# Designing a minibinder against a NO VEIN C-terminal domain protein

The target is the Protein NO VEIN C-terminal domain-containing protein from Betaproteobacteria bacterium TMED156.

Target sequence: MARNETKLWRKFKEKTPNIIWTRIENSASFGTPDLLGYNKNNTFFTVEMKVIKRYFKFSPHQKSFHIRHPKNSFILAETLAPCSVKLYEGSQILSLVSCTVVPEPLACDFNNISLYLDSL

Starting binder: MEEIMIALAKALLKRSKTPKERRYHRRVGRNIIREYRKRKLSAKSKKAYARALIFILFDMLYNISPEAFEKFLRQHGLEDFYKELEEEQQ

In silico complex, binder last:
Amino acid sequence: MARNETKLWRKFKEKTPNIIWTRIENSASFGTPDLLGYNKNNTFFTVEMKVIKRYFKFSPHQKSFHIRHPKNSFILAETLAPCSVKLYEGSQILSLVSCTVVPEPLACDFNNISLYLDSL
Amino acid sequence: MEEIMIALAKALLKRSKTPKERRYHRRVGRNIIREYRKRKLSAKSKKAYARALIFILFDMLYNISPEAFEKFLRQHGLEDFYKELEEEQQ
């Protein structure tokens, strides 16, 4: 796991106290998301973490996962200059890489992202 | 359901082409099973958790080899079970 993603994970875990996280070992090119979450409503969901400078990059297997499994599949994006965090539906993965139309995030900043995931 | 997780973890190991890949597959499988066993959940929630983890393991096997994935489903009679899991994720 990249150092920047490890820092994002620590902040995300700290800011999402109502979610039981399972960190899936993601050092191989499996395409599975980094995280499986379970909230107090008994809803399971996956989160792919990305720290980006300008452009989203996803492996073919990551793209395939989010296309094949659109329900409760999310992408957590952190930009570094300026620092911000946004949550996107995983089904938007091809739109995120295309640069043609940028989809609207589901939530911005950790507090709103936490509330969104808690409500699932 | 833990039996299915163990069988999937073994199938990932069997499809390891290098020692480095084998170490990754072993660690991933062990971690998922350890996380499953560790969580103190109601019987209903534990069942849902197992189904979510099994779905993740199936996806990993598919990414390694769609052929191995199909063979695993046939060998274990899990075609209808996987279809059910997939529909839950729609």

All structures and effects on binding described here are computed predictions, presumably reasonable but never measured.

## Trial 1: I56Y, M60N and Y82H

The combined I56Y, M60N and Y82H change is predicted to hurt binding. Binder Ile56 rests on target Ile24, whereas the larger tyrosine meets target Thr32, Leu36 and Phe44. Binder Met60 covers target Phe30 and Thr32, but asparagine only grazes Thr32. Binder position 82 loses a faint contact with target His69, and the whole binder shifts. Added bulk and lost nonpolar surface may both contribute. The starting sequence remains the best design so far.

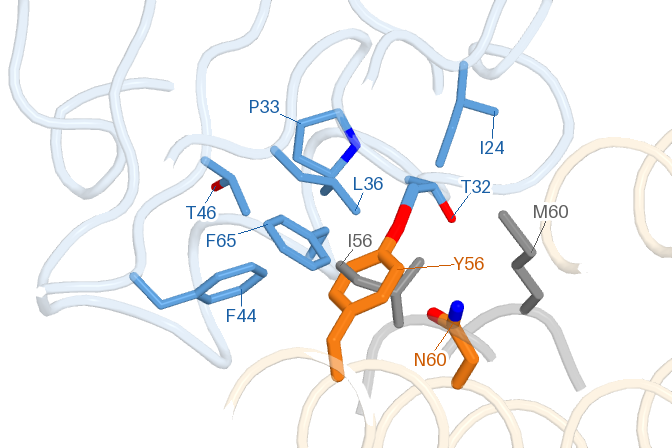
I56Y and M60N near target Ile24, Thr32, Leu36 and Phe44, with old side chains gray, new ones orange and target residues blue. Each close-up shows one of several predicted models, with close polar atoms joined by dashes; the text counts only contacts that most of the models share.

## Trial 2: Q89W

Swapping in Q89W is expected to make a stronger binder. Binder Gln89, in the terminal loop, forms a backbone-to-backbone hydrogen bond with target Lys71. Tryptophan keeps that bond and also lies against target Phe44, Phe45, Thr46 and Asn72. Its broad ring probably anchors the tail on a partly nonpolar surface that glutamine leaves unused. The edit is carried forward.

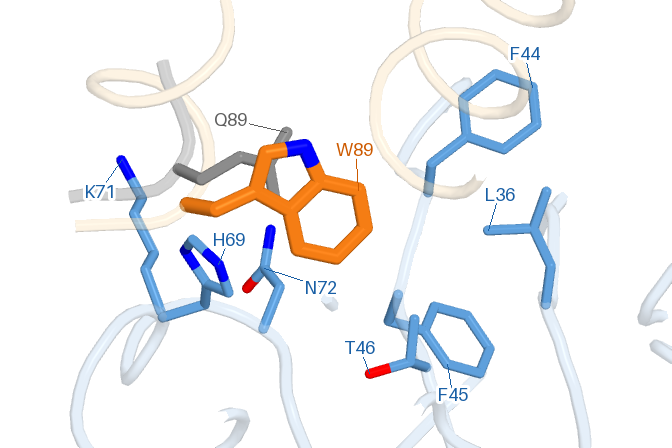
Q89W beside target Phe44, Phe45, Thr46, Lys71 and Asn72.

## Trial 3: Y24W, Y49R and I56V

If the binder takes on Y24W, Y49R and I56V, its predicted engagement with the target is impaired. Binder Tyr49 hydrogen-bonds to target Thr22 and covers Leu36 and Phe44; arginine keeps the bond but leaves Leu36. Binder Val56 no longer reaches target Thr32, and binder Trp24 gives up tyrosine's bonds to the target backbone. Thinner packing along the binder's third helix is a plausible cause, though no edit is isolated. None is kept.

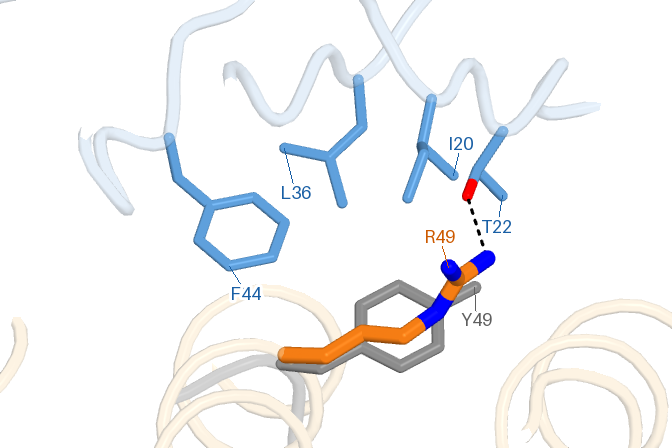
Y49R among target Thr22, Leu36 and Phe44.

## Trial 4: N31H and S45E

Under N31H and S45E, modelled binding is better. In the best design so far, binder Asn31 hydrogen-bonds to target Glu25, whereas histidine bonds to the backbone of target Arg23. Binder Glu45 stays against target Tyr38 but lacks serine's hydrogen bond to it. These modest exchanges do not clearly explain the gain. Both edits are retained.

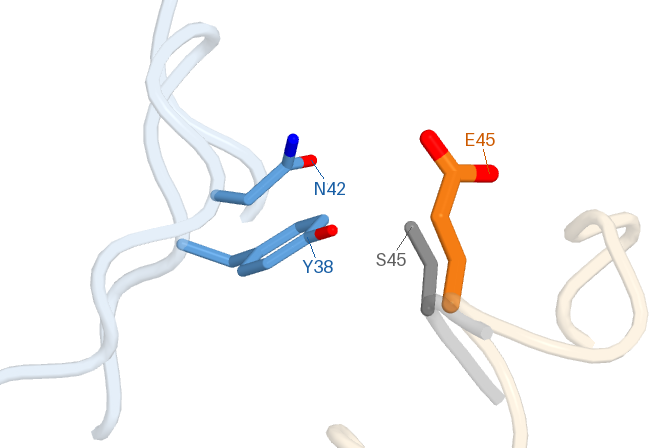
S45E next to target Tyr38 and Asn42.

## Trial 5: R27N, A52L and Q90K

The R27N, A52L and Q90K change is computed to hurt binding badly. Binder Ala52 sits against target Leu36 and Phe44. Leucine touches the same pair, but neighbouring binder residues lose contacts with target Leu36, Phe65 and Ile24, suggesting that the extra bulk disturbs a close fit. Binder Asn27 also forfeits a salt bridge to target Glu25, and binder Lys90 a bond to the backbone of target Arg68. The edits are dropped.

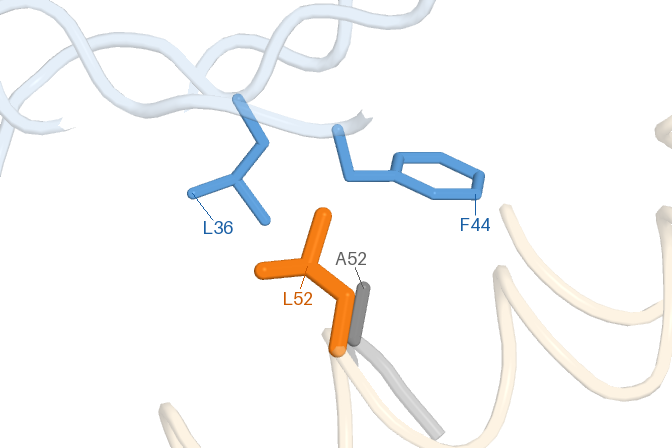
A52L facing target Leu36 and Phe44.

## Trial 6: L12E and D59K

Swapping in L12E and D59K is predicted to leave a weaker binder. Binder Asp59 forms a salt bridge with target Arg68, and lysine puts a positive charge beside that same arginine. Repulsion is a likely cost, even though binder Glu86 picks up a bridge to it. Binder Glu12 loses leucine's marginal contact with target Phe30. Neither edit is kept.

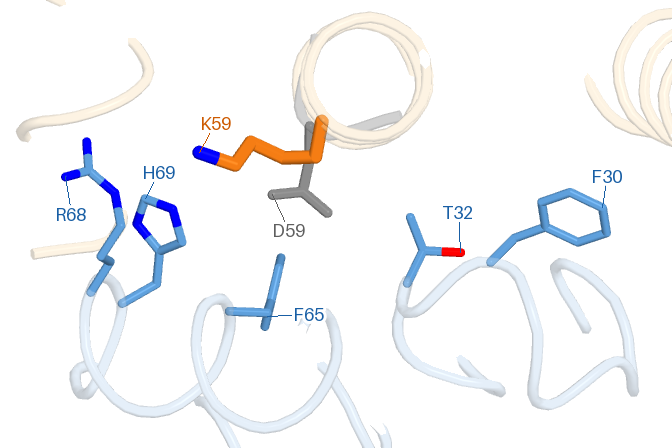
D59K near target Phe65, Arg68 and His69.

## Trial 7: L41N, Y49F and D59Y

With L41N, Y49F and D59Y, engagement is expected to be severely impaired. Binder Tyr59 bonds to the backbone of target His61 and Phe65 but cannot replace the salt bridge to Arg68. Binder Phe49 retains the ring contacts without the hydrogen bond to target Thr22, and binder position 41 only brushes target Ile20 either way. The lost charge pair seems the likeliest cause, and all three edits are discarded.

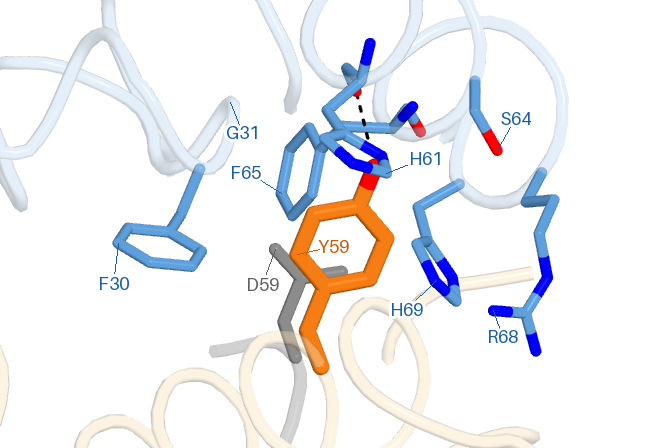
D59Y with target His61, Phe65, Arg68 and His69.

## Trial 8: V28L

Under V28L, predicted binding is worse. Binder Val28 leans on target Phe30, while leucine contacts target Ile24 instead. Both are nonpolar, so shape probably matters here, with a short, beta-branched side chain fitting better than a longer one. Valine stays.

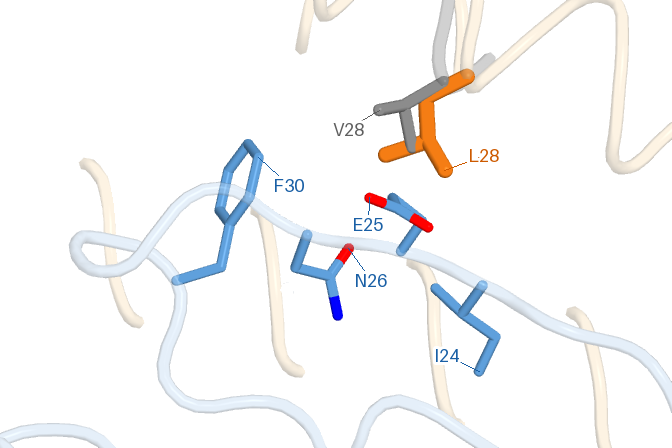
V28L near target Ile24 and Phe30.

## Trial 9: L12W

The L12W change hurts modelled binding. Binder Leu12 scarcely reaches target Phe30, and tryptophan makes fuller contact with it. Elsewhere, binder Trp89 loses touch with target Asn72. The contacts offer no clear explanation, and leucine is retained.

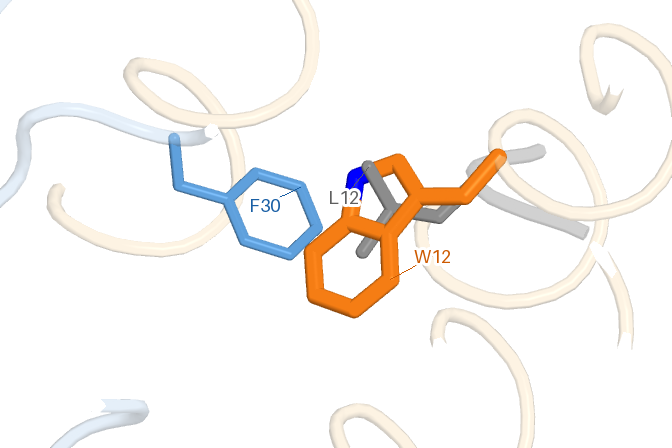
L12W beside target Phe30.

## Trial 10: H31L, R39F and L53V

Swapping in H31L, R39F and L53V is expected to give a much weaker binder. Binder His31 and Arg39 hydrogen-bond to the target backbone at Arg23 and Trp21, respectively, which their nonpolar replacements cannot do. Shortening binder Leu53 to valine nearly removes its contact with target Leu36. Polar and nonpolar losses may add up, but their shares cannot be separated. The edits are set aside.

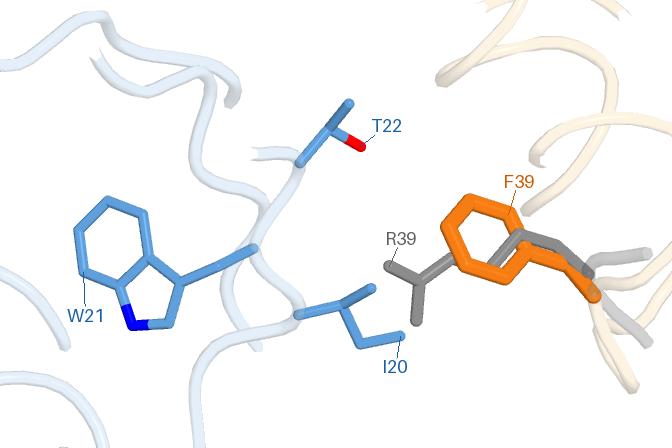
R39F alongside target Ile20, Trp21 and Thr22.

## Trial 11: Y49M, A52S and I64K

If the binder takes on Y49M, A52S and I64K, its computed engagement is greatly impaired. Binder Met49 keeps target Phe44 but loses Thr22 and Leu36. Binder Ser52 brings a hydroxyl against nonpolar target Leu36 and Phe44, and binder Lys64 abandons isoleucine's contact with target Phe30. Each edit plausibly erodes hydrophobic packing, and none goes forward.

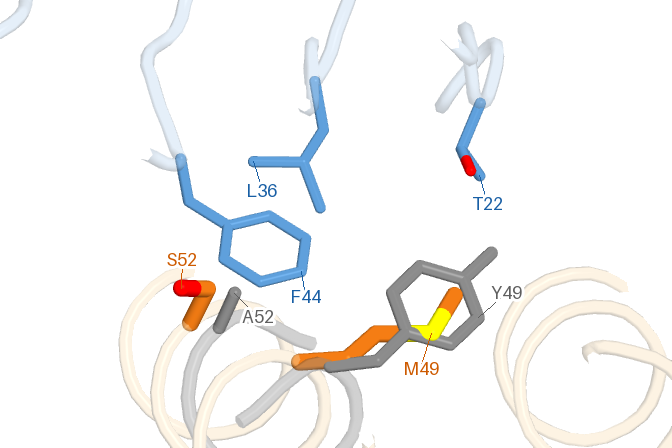
Y49M and A52S opposite target Thr22, Leu36 and Phe44.

## Trial 12: Y24A, N63D and E87A

Under Y24A, N63D and E87A, binding is predicted to be better. Binder Asp63 preserves asparagine's contacts with target Phe30 and His61, moves a backbone hydrogen bond from target Phe30 to Gly31, and adds a salt bridge to target Arg68. Binder Ala24 sheds tyrosine's contacts, while binder position 87 has no steady partner before or after. A second carboxylate at the arginine is a reasonable explanation, though it is not tested alone. All three edits join the best design so far.

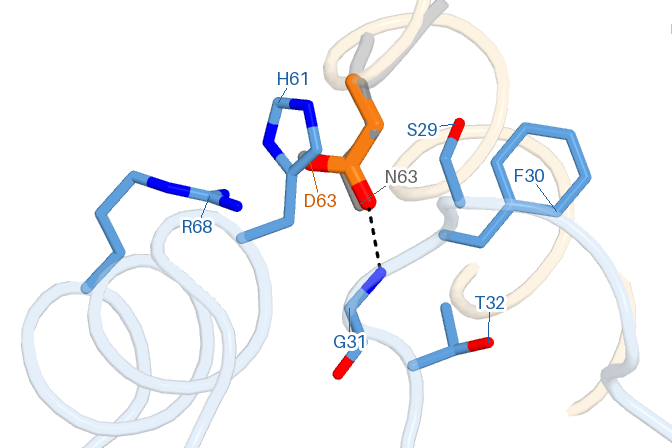
N63D among target Phe30, Gly31, His61 and Arg68.

## Trial 13: H31K, L53W and I64N

The H31K, L53W and I64N change is expected to hurt binding severely. Binder Trp53 reaches beyond target Leu36 to Thr22 and Ile24, while binder Tyr49 loses its hold on target Thr22, Leu36 and Phe44, perhaps through crowding. Binder Lys31 lacks histidine's bond to the backbone of target Arg23, and binder Asn64 leaves target Phe30. The edits are rejected.

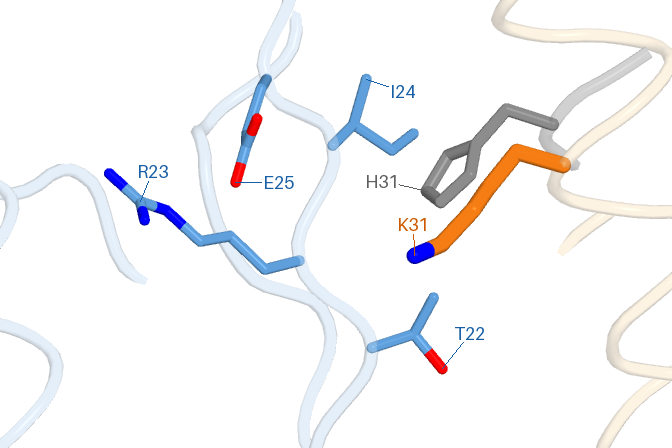
H31K near target Thr22, Arg23, Ile24 and Glu25.

## Trial 14: V28T

Swapping in V28T is predicted to leave an about equally good binder. In the best design so far, binder Val28 only skims target Glu25 and Phe30. Threonine has nearly the same shape and adds a hydrogen bond to the backbone of Glu25, which may just repay the cost of taking its hydroxyl out of water. Valine stays.

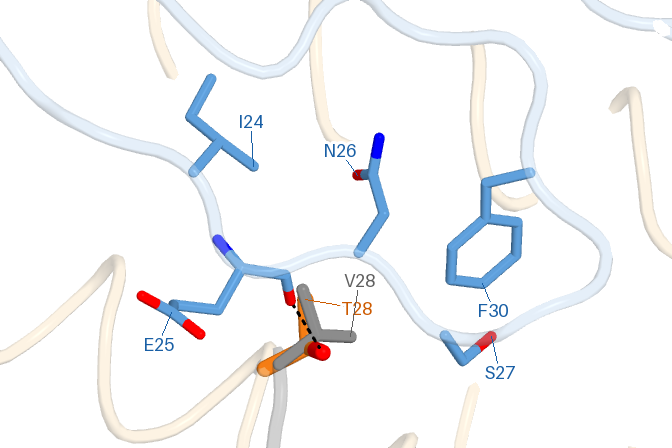
V28T beside target Glu25 and Phe30.

## Trial 15: Y49V

With Y49V, modelled engagement is sharply impaired. Binder Tyr49 spans target Thr22, Leu36 and Phe44, whereas valine hardly reaches Thr22 and Phe44 and misses Leu36. More distant contacts also go, including the salt bridge between binder Asp63 and target Arg68. This single edit suggests that the ring helps seat the whole helix. Tyrosine is retained.

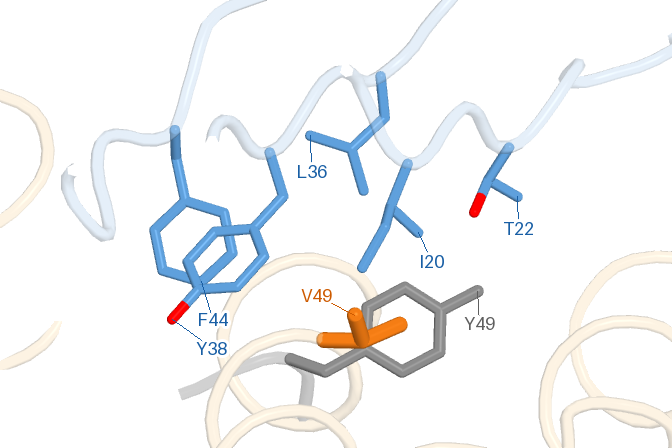
Y49V facing target Thr22, Leu36 and Phe44.

## Trial 16: R39Y, D59W and Q90W

Under R39Y, D59W and Q90W, computed binding is far worse. Binder Trp59 lies against target Phe65, Arg68 and His69, but both salt bridges to Arg68 disappear. Binder Tyr39 and Trp90 touch the target without their predecessors' hydrogen bonds to its backbone. As in trial 7, aromatic contact appears a poor substitute for the acid at binder position 59. No edit is kept.

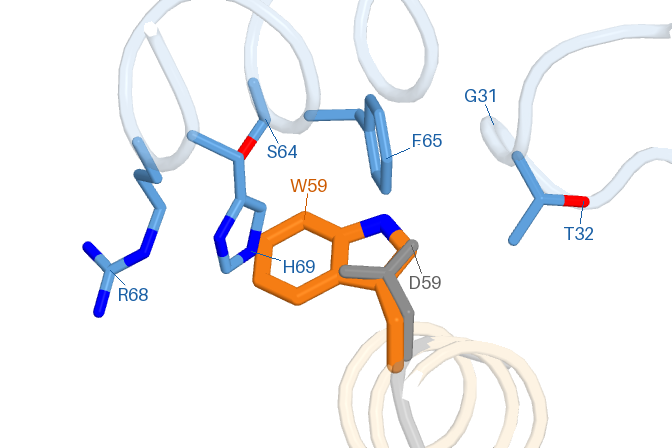
D59W against target Phe65, Arg68 and His69.

## Trial 17: Y62F

The Y62F change is predicted to be roughly neutral for binding. Either ring at binder position 62 rests on target Arg68, so the hydroxyl seems to add little. The best design so far keeps tyrosine.

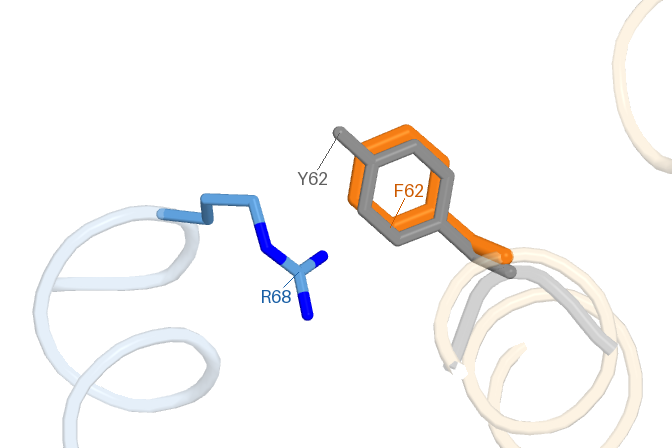
Y62F next to target Arg68.

## Trial 18: R39Q, F55L and E88P

Swapping in R39Q, F55L and E88P is expected to yield a stronger binder. Binder Gln39 loses the bond to the backbone of target Trp21 and most contact with Ile20. Binder Leu55 keeps target His69 but leaves Phe65, and binder Pro88, like glutamate, only grazes target Lys71 and Asn72. These local changes do not explain the gain. Better seating elsewhere might: binder Asp59 and Trp89 now press against target His69, and binder Glu45 hydrogen-bonds to target Tyr38. All three edits are carried forward.

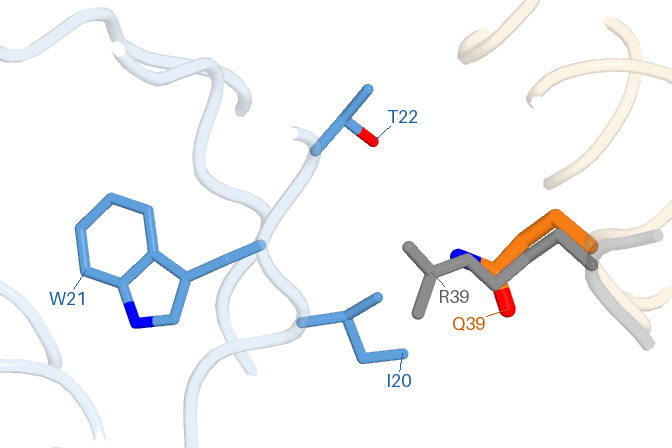
R39Q alongside target Ile20, Trp21 and Thr22.

## Trial 19: R27E, Y49F and E86D

If the binder takes on R27E, Y49F and E86D, its predicted engagement is more or less preserved. Binder Phe49 loses the hydrogen bond to target Thr22 but covers Thr22, Leu36 and Phe44. Binder Asp86 gains a bond to target His69, and binder position 27 has no lasting contact in either form. The ring of binder Tyr49 probably matters more than its hydroxyl, although the new bond could mask a loss. The edits are not adopted.

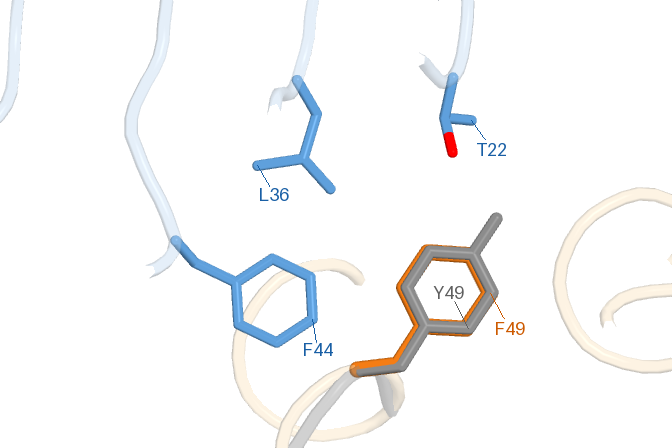
Y49F among target Thr22, Leu36 and Phe44.

## The resulting design

The best design overall comes from trial 18 and carries Y24A, N31H, R39Q, S45E, F55L, N63D, E87A, E88P and Q89W. It is predicted to bind far better than the starting design, and its interface is modelled with confidence.

Final binder: MEEIMIALAKALLKRSKTPKERRAHRRVGRHIIREYRKQKLSAKEKKAYARALILILFDMLYDISPEAFEKFLRQHGLEDFYKELEAPWQ

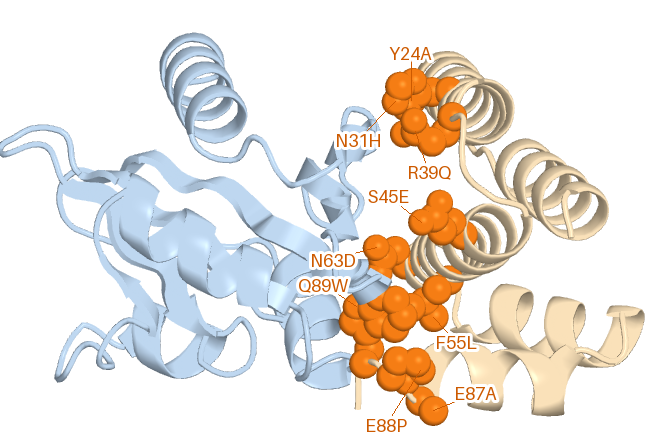
The final complex, with the target pale blue, the binder pale orange and side chains that differ from the start as orange spheres.

## What this target wants from a binder

The predictions favor a closely fitted nonpolar face on the binder's third helix. Against target Leu36 and Phe44, they prefer an aromatic ring at binder position 49, with small Ala52 and medium-sized Leu53 beside it. Binder Ile56, Met60 and Ile64 extend this face over target Ile24, Thr32 and Phe30. Of these positions, only 49 is tested by a single edit.

Around target Arg68, the predictions favor acids at binder positions 59 and 63, and accept either tyrosine or phenylalanine at 62. They also favor tryptophan at binder position 89, against target Phe44 and Asn72, and a compact valine or threonine at binder position 28. Binder His31, bonded to the backbone of target Arg23, has support only from combined edits.

The changes to avoid, by these predictions, are removing the ring at binder position 49, replacing the acid at 59, and adding bulk at 12 or 28. Less certainly, the same goes for resizing 52, 53 or 56 and making 52, 60 or 64 polar.